A binder to this site on the pilus assembly protein TadE, from Yinghuangia soli, had to match two kinds of surface at once: a hydrophobic stretch rich in leucine and valine, and a polar stretch where positive and negative charges sat close together.

Target sequence: MVLVLLLVVASSRLAGNRQELHDAAHQAARAASTTRDPASAQRRAGDIARAALSSAGVSCQRVTVVTDVSRFRPGGTVHVQVSCEVALHGLVPGMPGSRRLSASATSPVDAYRGAVGIASGQPGDSR

The starting design was a 65-residue minibinder that met the target with two helices: HHIVRIALRFLTRLLIDDIRLLIKTIKEPAPDDDAEYLKRRRIKRLTKFIRINIIAITTIIKENA

In silico complex, binder last:
């Protein structure tokens, strides 16, 4: 009975940690998408992801944040992958080893909006 | 049995940590609507963990009463 209850608790916590990782990746991607250059996007994503996991109480032995900035331009995207190594003894007492959890998210980079297009076209002309 | 005692201590520590984190999360201000949504999701997850943890502790105590 005790072992089954411990496994149920561990399973629910593992699922919750995956959700927290997804939320962290989402936050990091969104924060990175508002920066001005790819280097700042990578730094911001890393900082935000680590802060989000710490705030959520996710105990990671190692946090890896990979930020893809190959399409970081107006109208493009930024993709962030967050990985966390969770010690199994934190989920089940006395269990050695670790489990790697990962999640990713993509956020669009704001596109420019300009008034220049208005001067080139009139609604009455474009019938 | 010492196995039951270890399990109860472990579950009790997890429960205390979850309650502290829940209180911290409730007190943490949300700067925008996206942060508010994520805060609400975190609160719901923590409440579920606390419920499951309490049920597990209660069951172990009943089995050893």
């Amino acid at each position: 009975m005790v072992l089954v209850l411990l496994l149920v608790v561990a399973s629910s916590r593992l699922a919750g940690n995956r959700q927290e990782l997804h939320d962290a990746a989402h936050q990091a991607a969104r924060a990175a998408s508002t920066t001005r250059d790819p280097a700042s996007a990578q730094r911001r994503a890393g900082d935000i992801a680590r802060a989000a996991l710490s705030s959520a109480g996710v105990s990671c032995q190692r946090v890896t944040v990979v930020t893809d900035v190959s399409r970081f331009r107006p109208g493009g995207t930024v993709h962030v992958q967050v990985s966390c190594e969770v010690a199994l003894h934190g989920l089940v007492p006395g269990m050695p080893g670790s489990r790697r959890l990962s999640a990713s998210a993509t956020s669009p980079v704001d596109a420019y909006r300009g008034a220049v297009g208005i001067a080139s076209g009139q609604p009455g002309d474009s019938r | 049995h010492h196995i039951v005692r270890i399990a109860l201590r472990f579950l009790t520590r997890l429960l205390i940590d979850d309650i502290r984190l829940l209180i911290k999360t409730i007190k943490e201000p949300a700067p925008d609507d996206d942060a508010e949504y994520l805060k609400r999701r975190r609160i719901k997850r923590l409440t579920k963990f606390i419920r499951i943890n309490i049920i597990a502790i209660t069951t172990i105590i009943k089995e050893n009463a």

All structures and changes in binding described here came from computation, not from measurement. Each variant was made from the best design so far, called the reference, and compared with it.

The first substitution, Leu14Gln, replaced a helix 1 leucine that rested against target Arg13. In silico, affinity improved greatly over the starting design, and the variant became the reference. Gln14 also lay against Arg13, so contacts alone did not explain the gain. A neutral polar amide may have suited that charged neighbour better.

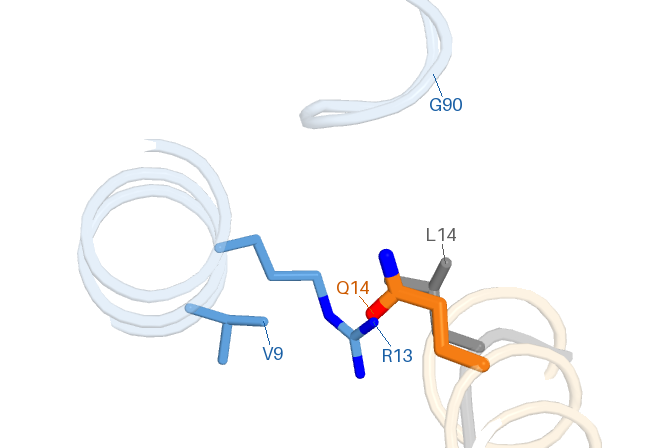
Leu14Gln is shown with the old side chain gray, the new one orange, and target Val9, Arg13 and Gly90 blue. Each close-up shows one of several predicted models, with close polar atoms joined by dashes; the text follows the consensus of the predictions, so the two can differ.

Leu38His changed a helix 2 residue touching target Asp23 and Gln27. Predicted binding was preserved, and the reference stood. Histidine reached the same residues, apparently offering little that leucine had not.

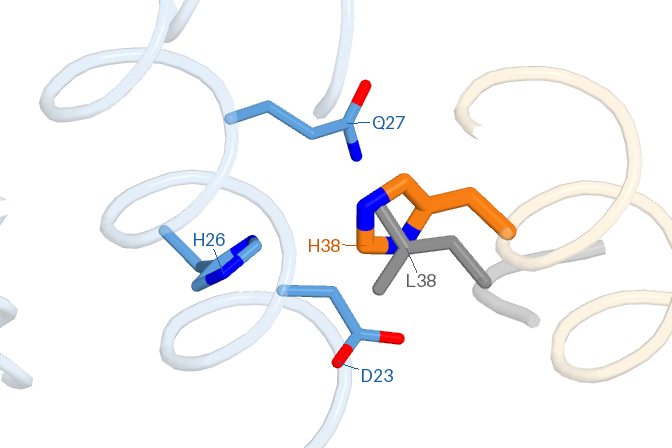
Leu38His is shown with target Asp23, His26 and Gln27.

Leu38Phe exchanged the same leucine for a larger ring. The prediction was enhanced binding, and the substitution was carried forward. Phe38 kept target Asp23 and Gln27 and also reached His26, so broader packing was the likely benefit.

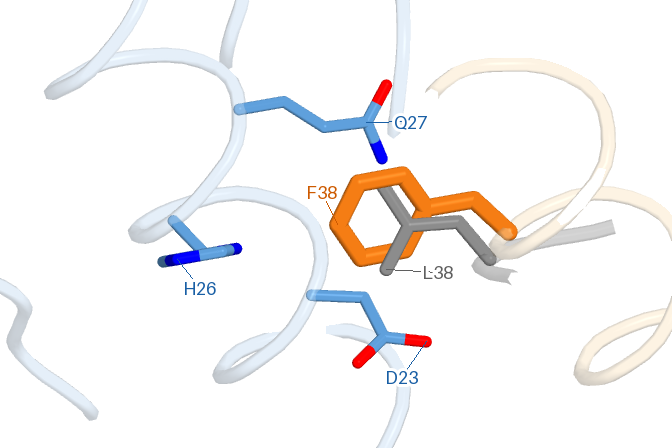
Leu38Phe is shown with target Asp23, His26 and Gln27.

Phe10Trp+Leu11Ile+Asp18Asn+Phe49Met altered both helices. Binder Phe10 had touched target Gly90, Leu91 and Pro93, and Leu11 target Leu6 and Val9. Asp18 had formed a salt bridge with target Arg13, while Phe49 covered target Arg13 and Gly16. Computed affinity fell far below that of the reference. Trp10 shifted toward target Leu6, Val9 and Ala10, Ile11 kept its partners, Asn18 lost steady contact, and Met49 touched only Arg13. The missing salt bridge was one plausible cost among several.

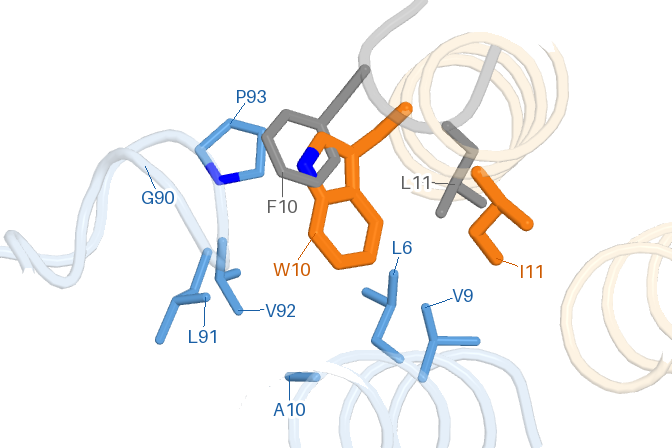
Phe10Trp+Leu11Ile is shown with target Leu6, Val9, Ala10 and Gly90 through Pro93.

Phe10Trp+Leu11Met+Phe38Tyr+Ala56Glu changed the same helix 1 pair, the ring beside target His26, and an alanine that grazed target Leu5 and Val9. Modelled binding was severely impaired. Trp10 again left target Gly90, Met11 lost target Val9, Tyr38 lost His26, and Glu56 brought a charge near hydrophobic side chains. Any of these could have contributed.

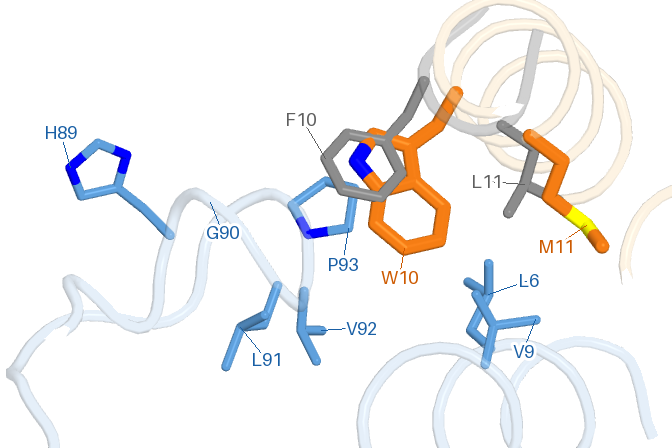
Phe10Trp+Leu11Met is shown with target Leu6, Val9 and His89 through Pro93.

Gln14Asp replaced a glutamine that, in the current reference, both touched and hydrogen-bonded to target Arg13. The predicted effect was reduced binding. Asp14 did form a salt bridge with Arg13, but perhaps that did not repay the cost of stripping water from a short, charged side chain.

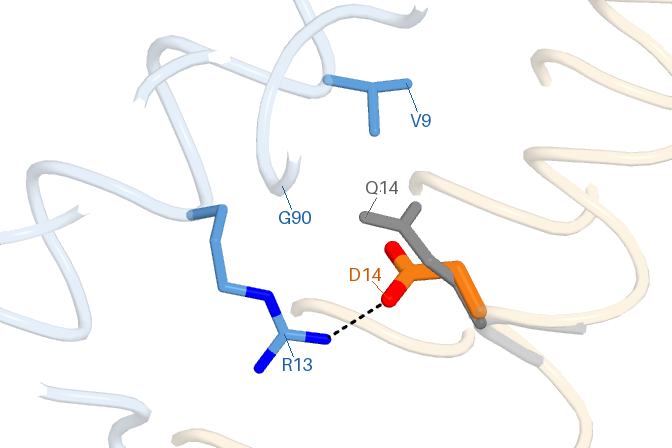
Gln14Asp is shown with target Val9, Arg13 and Gly90.

Ile3Phe enlarged a residue near the start of helix 1 that only brushed target Val2. In silico, affinity was on par with the reference, which was retained. Phe3 found no stable contact, suggesting that the position contributed little in this setting.

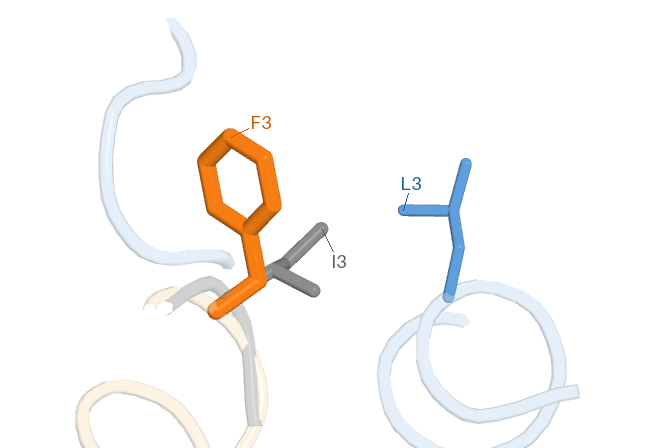
Ile3Phe is shown with target Leu3.

Ala7Ser added a hydroxyl to a helix 1 residue lying against target Leu6. Binding was predicted to be preserved, and alanine stayed. Serine made the same contact, probably because it was nearly as small.

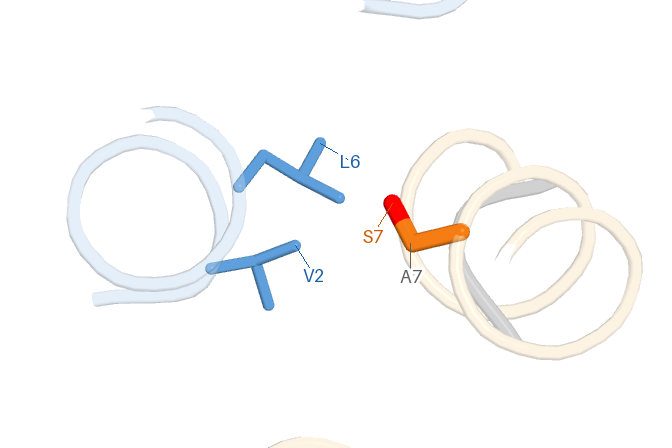
Ala7Ser is shown with target Val2 and Leu6.

Phe38Arg replaced the ring spanning target Asp23, His26 and Gln27. The prediction was a large reduction in binding. Arg38 touched only Gln27 and formed no salt bridge with Asp23, while binder Asp34 lost its packing against target Arg30. A flexible cation seemed a poor replacement for a compact packing surface.

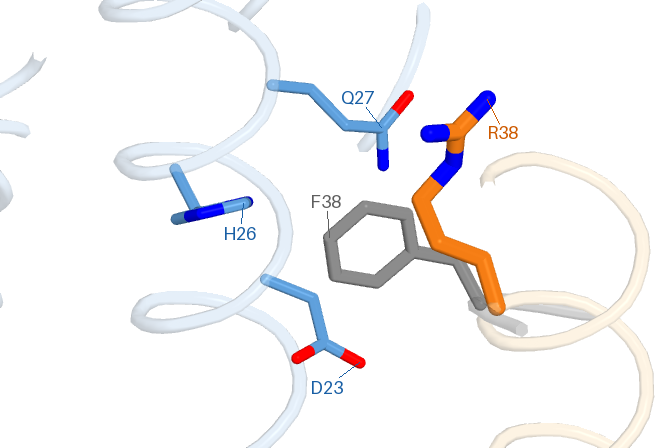
Phe38Arg is shown with target Asp23, His26 and Gln27.

Arg41Phe changed a helix 2 arginine that lay against target Asp23 and formed a salt bridge with it. Computed affinity declined relative to the reference. Phe41 scarcely reached Asp23, and binder Arg42 lost its bridge to target Glu20. This acidic patch probably needed a positive partner.

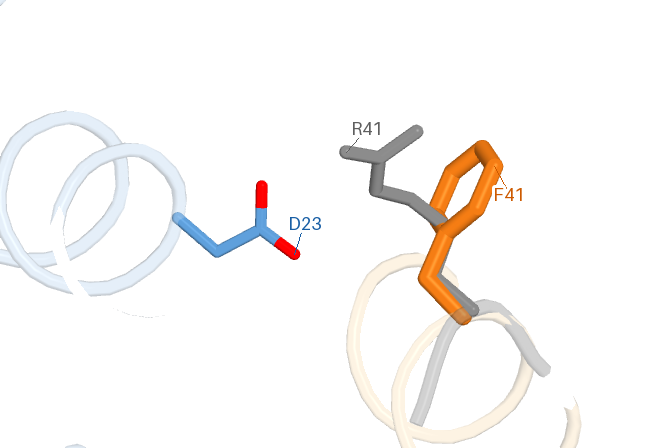
Arg41Phe is shown with target Asp23.

Ile52Tyr replaced a helix 2 contact with target Val9. Modelled binding was essentially unchanged, and the reference stood. Tyr52 leaned on target Ser12 instead, and binder Asn53 gained a hydrogen bond to target Arg13, possibly balancing the lost contact.

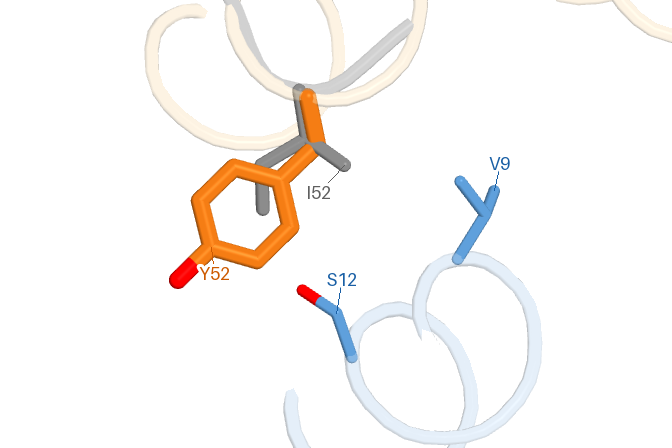
Ile52Tyr is shown with target Val9 and Ser12.

Gln14Tyr put an aromatic ring where glutamine had hydrogen-bonded to target Arg13. It was predicted to reduce binding sharply. Tyr14 still touched Arg13, but its hydrogen bond went to the backbone of target Gly90. Together with leucine and aspartate, this suggested that the position preferred a slender, polar, uncharged side chain.

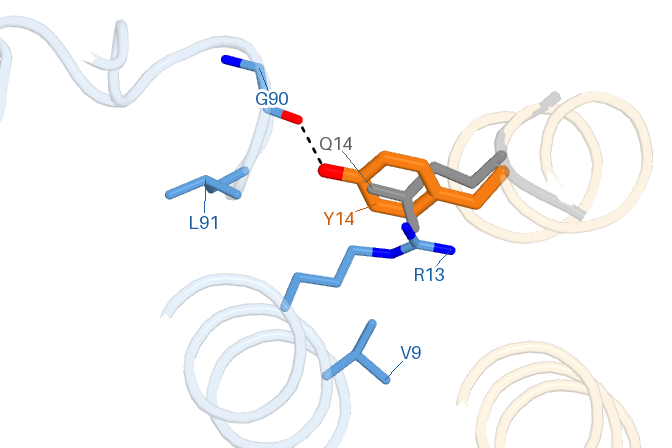
Gln14Tyr is shown with target Val9, Arg13, Gly90 and Leu91.

Ile3Phe+Ala7Ser+Asp34Glu+Phe49Gln combined the earlier substitutions near target Val2 and Leu6 with two in helix 2. There, Asp34 had paired with target Arg30, and Phe49 had covered target Arg13 and Gly16. In silico, affinity improved over the reference, and all four were carried forward. Phe3 now reached target Val2, Leu3 and Leu6, while Ser7 and Glu34 kept the existing contacts. Gln49 hydrogen-bonded to target Ser12 and the Arg13 backbone. Binder Phe10 also gained target Val92, and Gln14 bonded to the backbone of target Gly90. Since Ile3Phe and Ala7Ser had each been neutral alone, the gain probably arose in helix 2 or from the combination, but no single substitution could be credited.

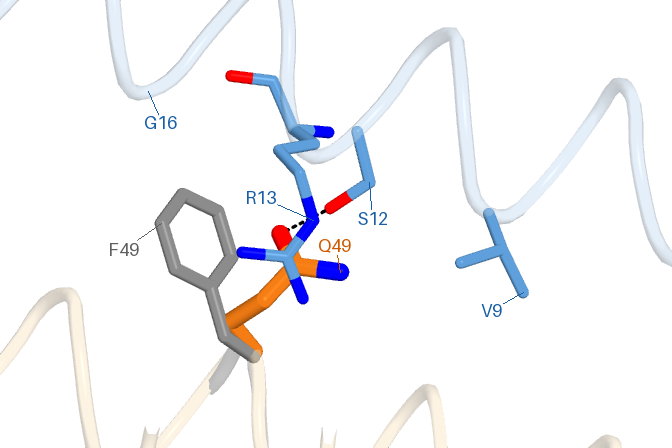
Phe49Gln is shown with target Val9, Ser12, Arg13 and Gly16.

Glu34Arg+Arg45Lys+Ile52Leu+Ile60Glu ran along helix 2. Glu34 had paired with target Arg30, and Arg45 had engaged target Gln19, Glu20 and Asp23. Ile52 had touched target Val9, and Ile60 target Val2 and Leu5. Predicted binding was impaired. Arg34 faced a like charge in Arg30, Lys45 kept the Glu20 bridge but lost Gln19 and Asp23, Leu52 added target Val8, and Glu60 lost Leu5. Poorer charge matching was a likely cause, though the effects could not be separated.

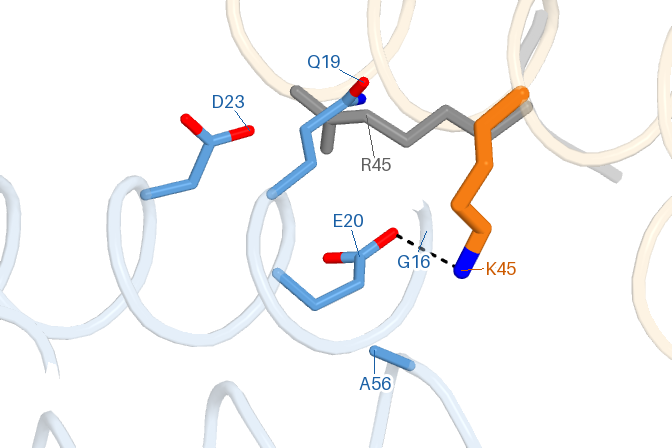
Arg45Lys is shown with target Gly16, Gln19, Glu20, Asp23 and Ala56.

Phe38Leu+Arg42Thr+Gln49Asp+Thr59Ile also lay within helix 2. Phe38 had reached target His26, Arg42 target Ser55 and Ala56, Gln49 target Ser12 and Arg13, and Thr59 target Leu5. The prediction was much weaker binding. Leu38 lost His26 and Asp49 lost the glutamine's hydrogen bonds, while Thr42 bonded to target Glu20 and Ile59 stayed on Leu5. The earlier comparison at position 38 suggested that returning to leucine accounted for part of the drop.

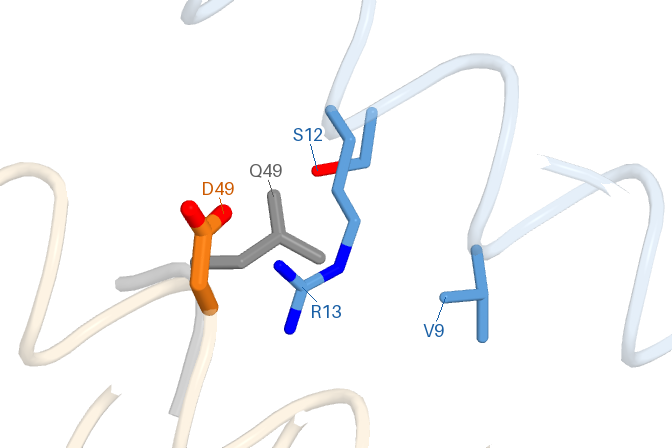
Gln49Asp is shown with target Val9, Ser12 and Arg13.

Phe3Leu replaced the ring resting on target Val2, Leu3 and Leu6. Computed affinity matched the reference, so phenylalanine stayed. Leu3 of the binder touched only Val2, implying that the ring's extra contacts were worth little.

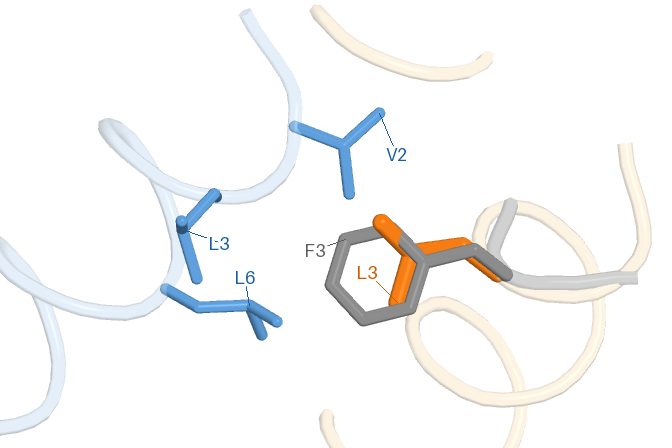
Phe3Leu is shown with target Val2, Leu3 and Leu6.

Ile60Tyr changed a residue late in helix 2 that sat against target Val2 and Leu5. Modelled binding was impaired. Tyr60 kept both contacts and added a hydrogen bond to the Val2 backbone, while binder Phe3 lost target Leu3. These changes did not clearly explain the result, although the larger ring may have fitted less comfortably.

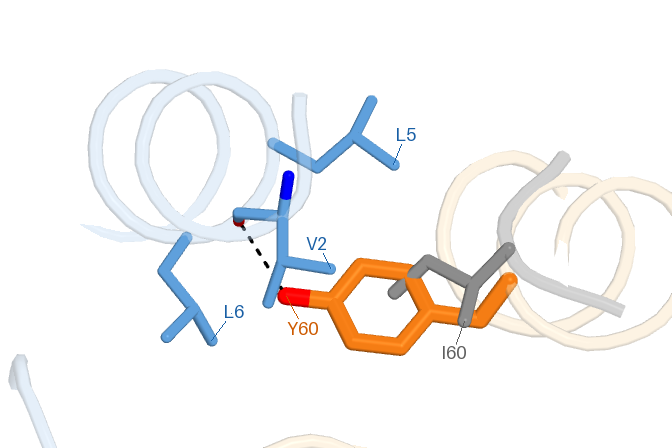
Ile60Tyr is shown with target Val2, Leu5 and Leu6.

The best design overall carried Ile3Phe+Ala7Ser+Leu14Gln+Asp34Glu+Leu38Phe+Phe49Gln. It was predicted to bind far better than the starting design, and its interface was modelled with confidence.

Final sequence: HHFVRISLRFLTRQLIDDIRLLIKTIKEPAPDDEAEYFKRRRIKRLTKQIRINIIAITTIIKENA

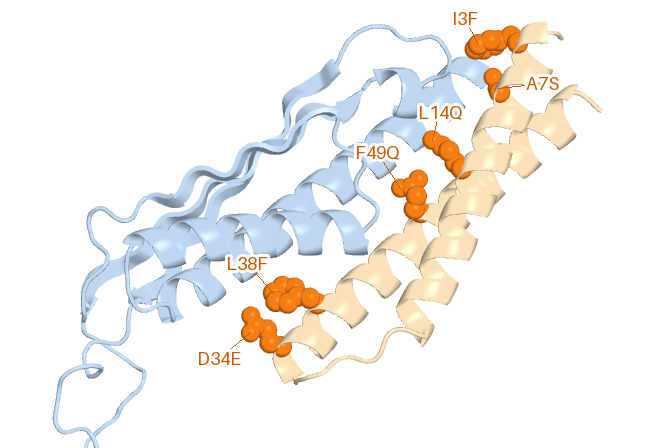
The whole final complex is shown with the target pale blue, the binder pale orange, and side chains that differ from the start as orange spheres.

Overall, the predictions favored a binder that followed the target's changing chemistry. The clearest preferences were glutamine at position 14 beside target Arg13, phenylalanine at 38 across target Asp23, His26 and Gln27, and arginine at 41 against Asp23. Evidence from combined substitutions was less direct, but supported acids at 18 and 34 for target Arg13 and Arg30, arginine at 45 for target Glu20 and Asp23, and glutamine at 49 for target Ser12. Binder Phe10, Leu11 and Ile60 covered the hydrophobic surface, while positions 3, 7 and 52 tolerated the replacements tried. The predictions argued against leucine, aspartate or tyrosine at 14, arginine at 38, phenylalanine at 41 and tyrosine at 60, and more tentatively against charges facing like charges or hydrophobic patches.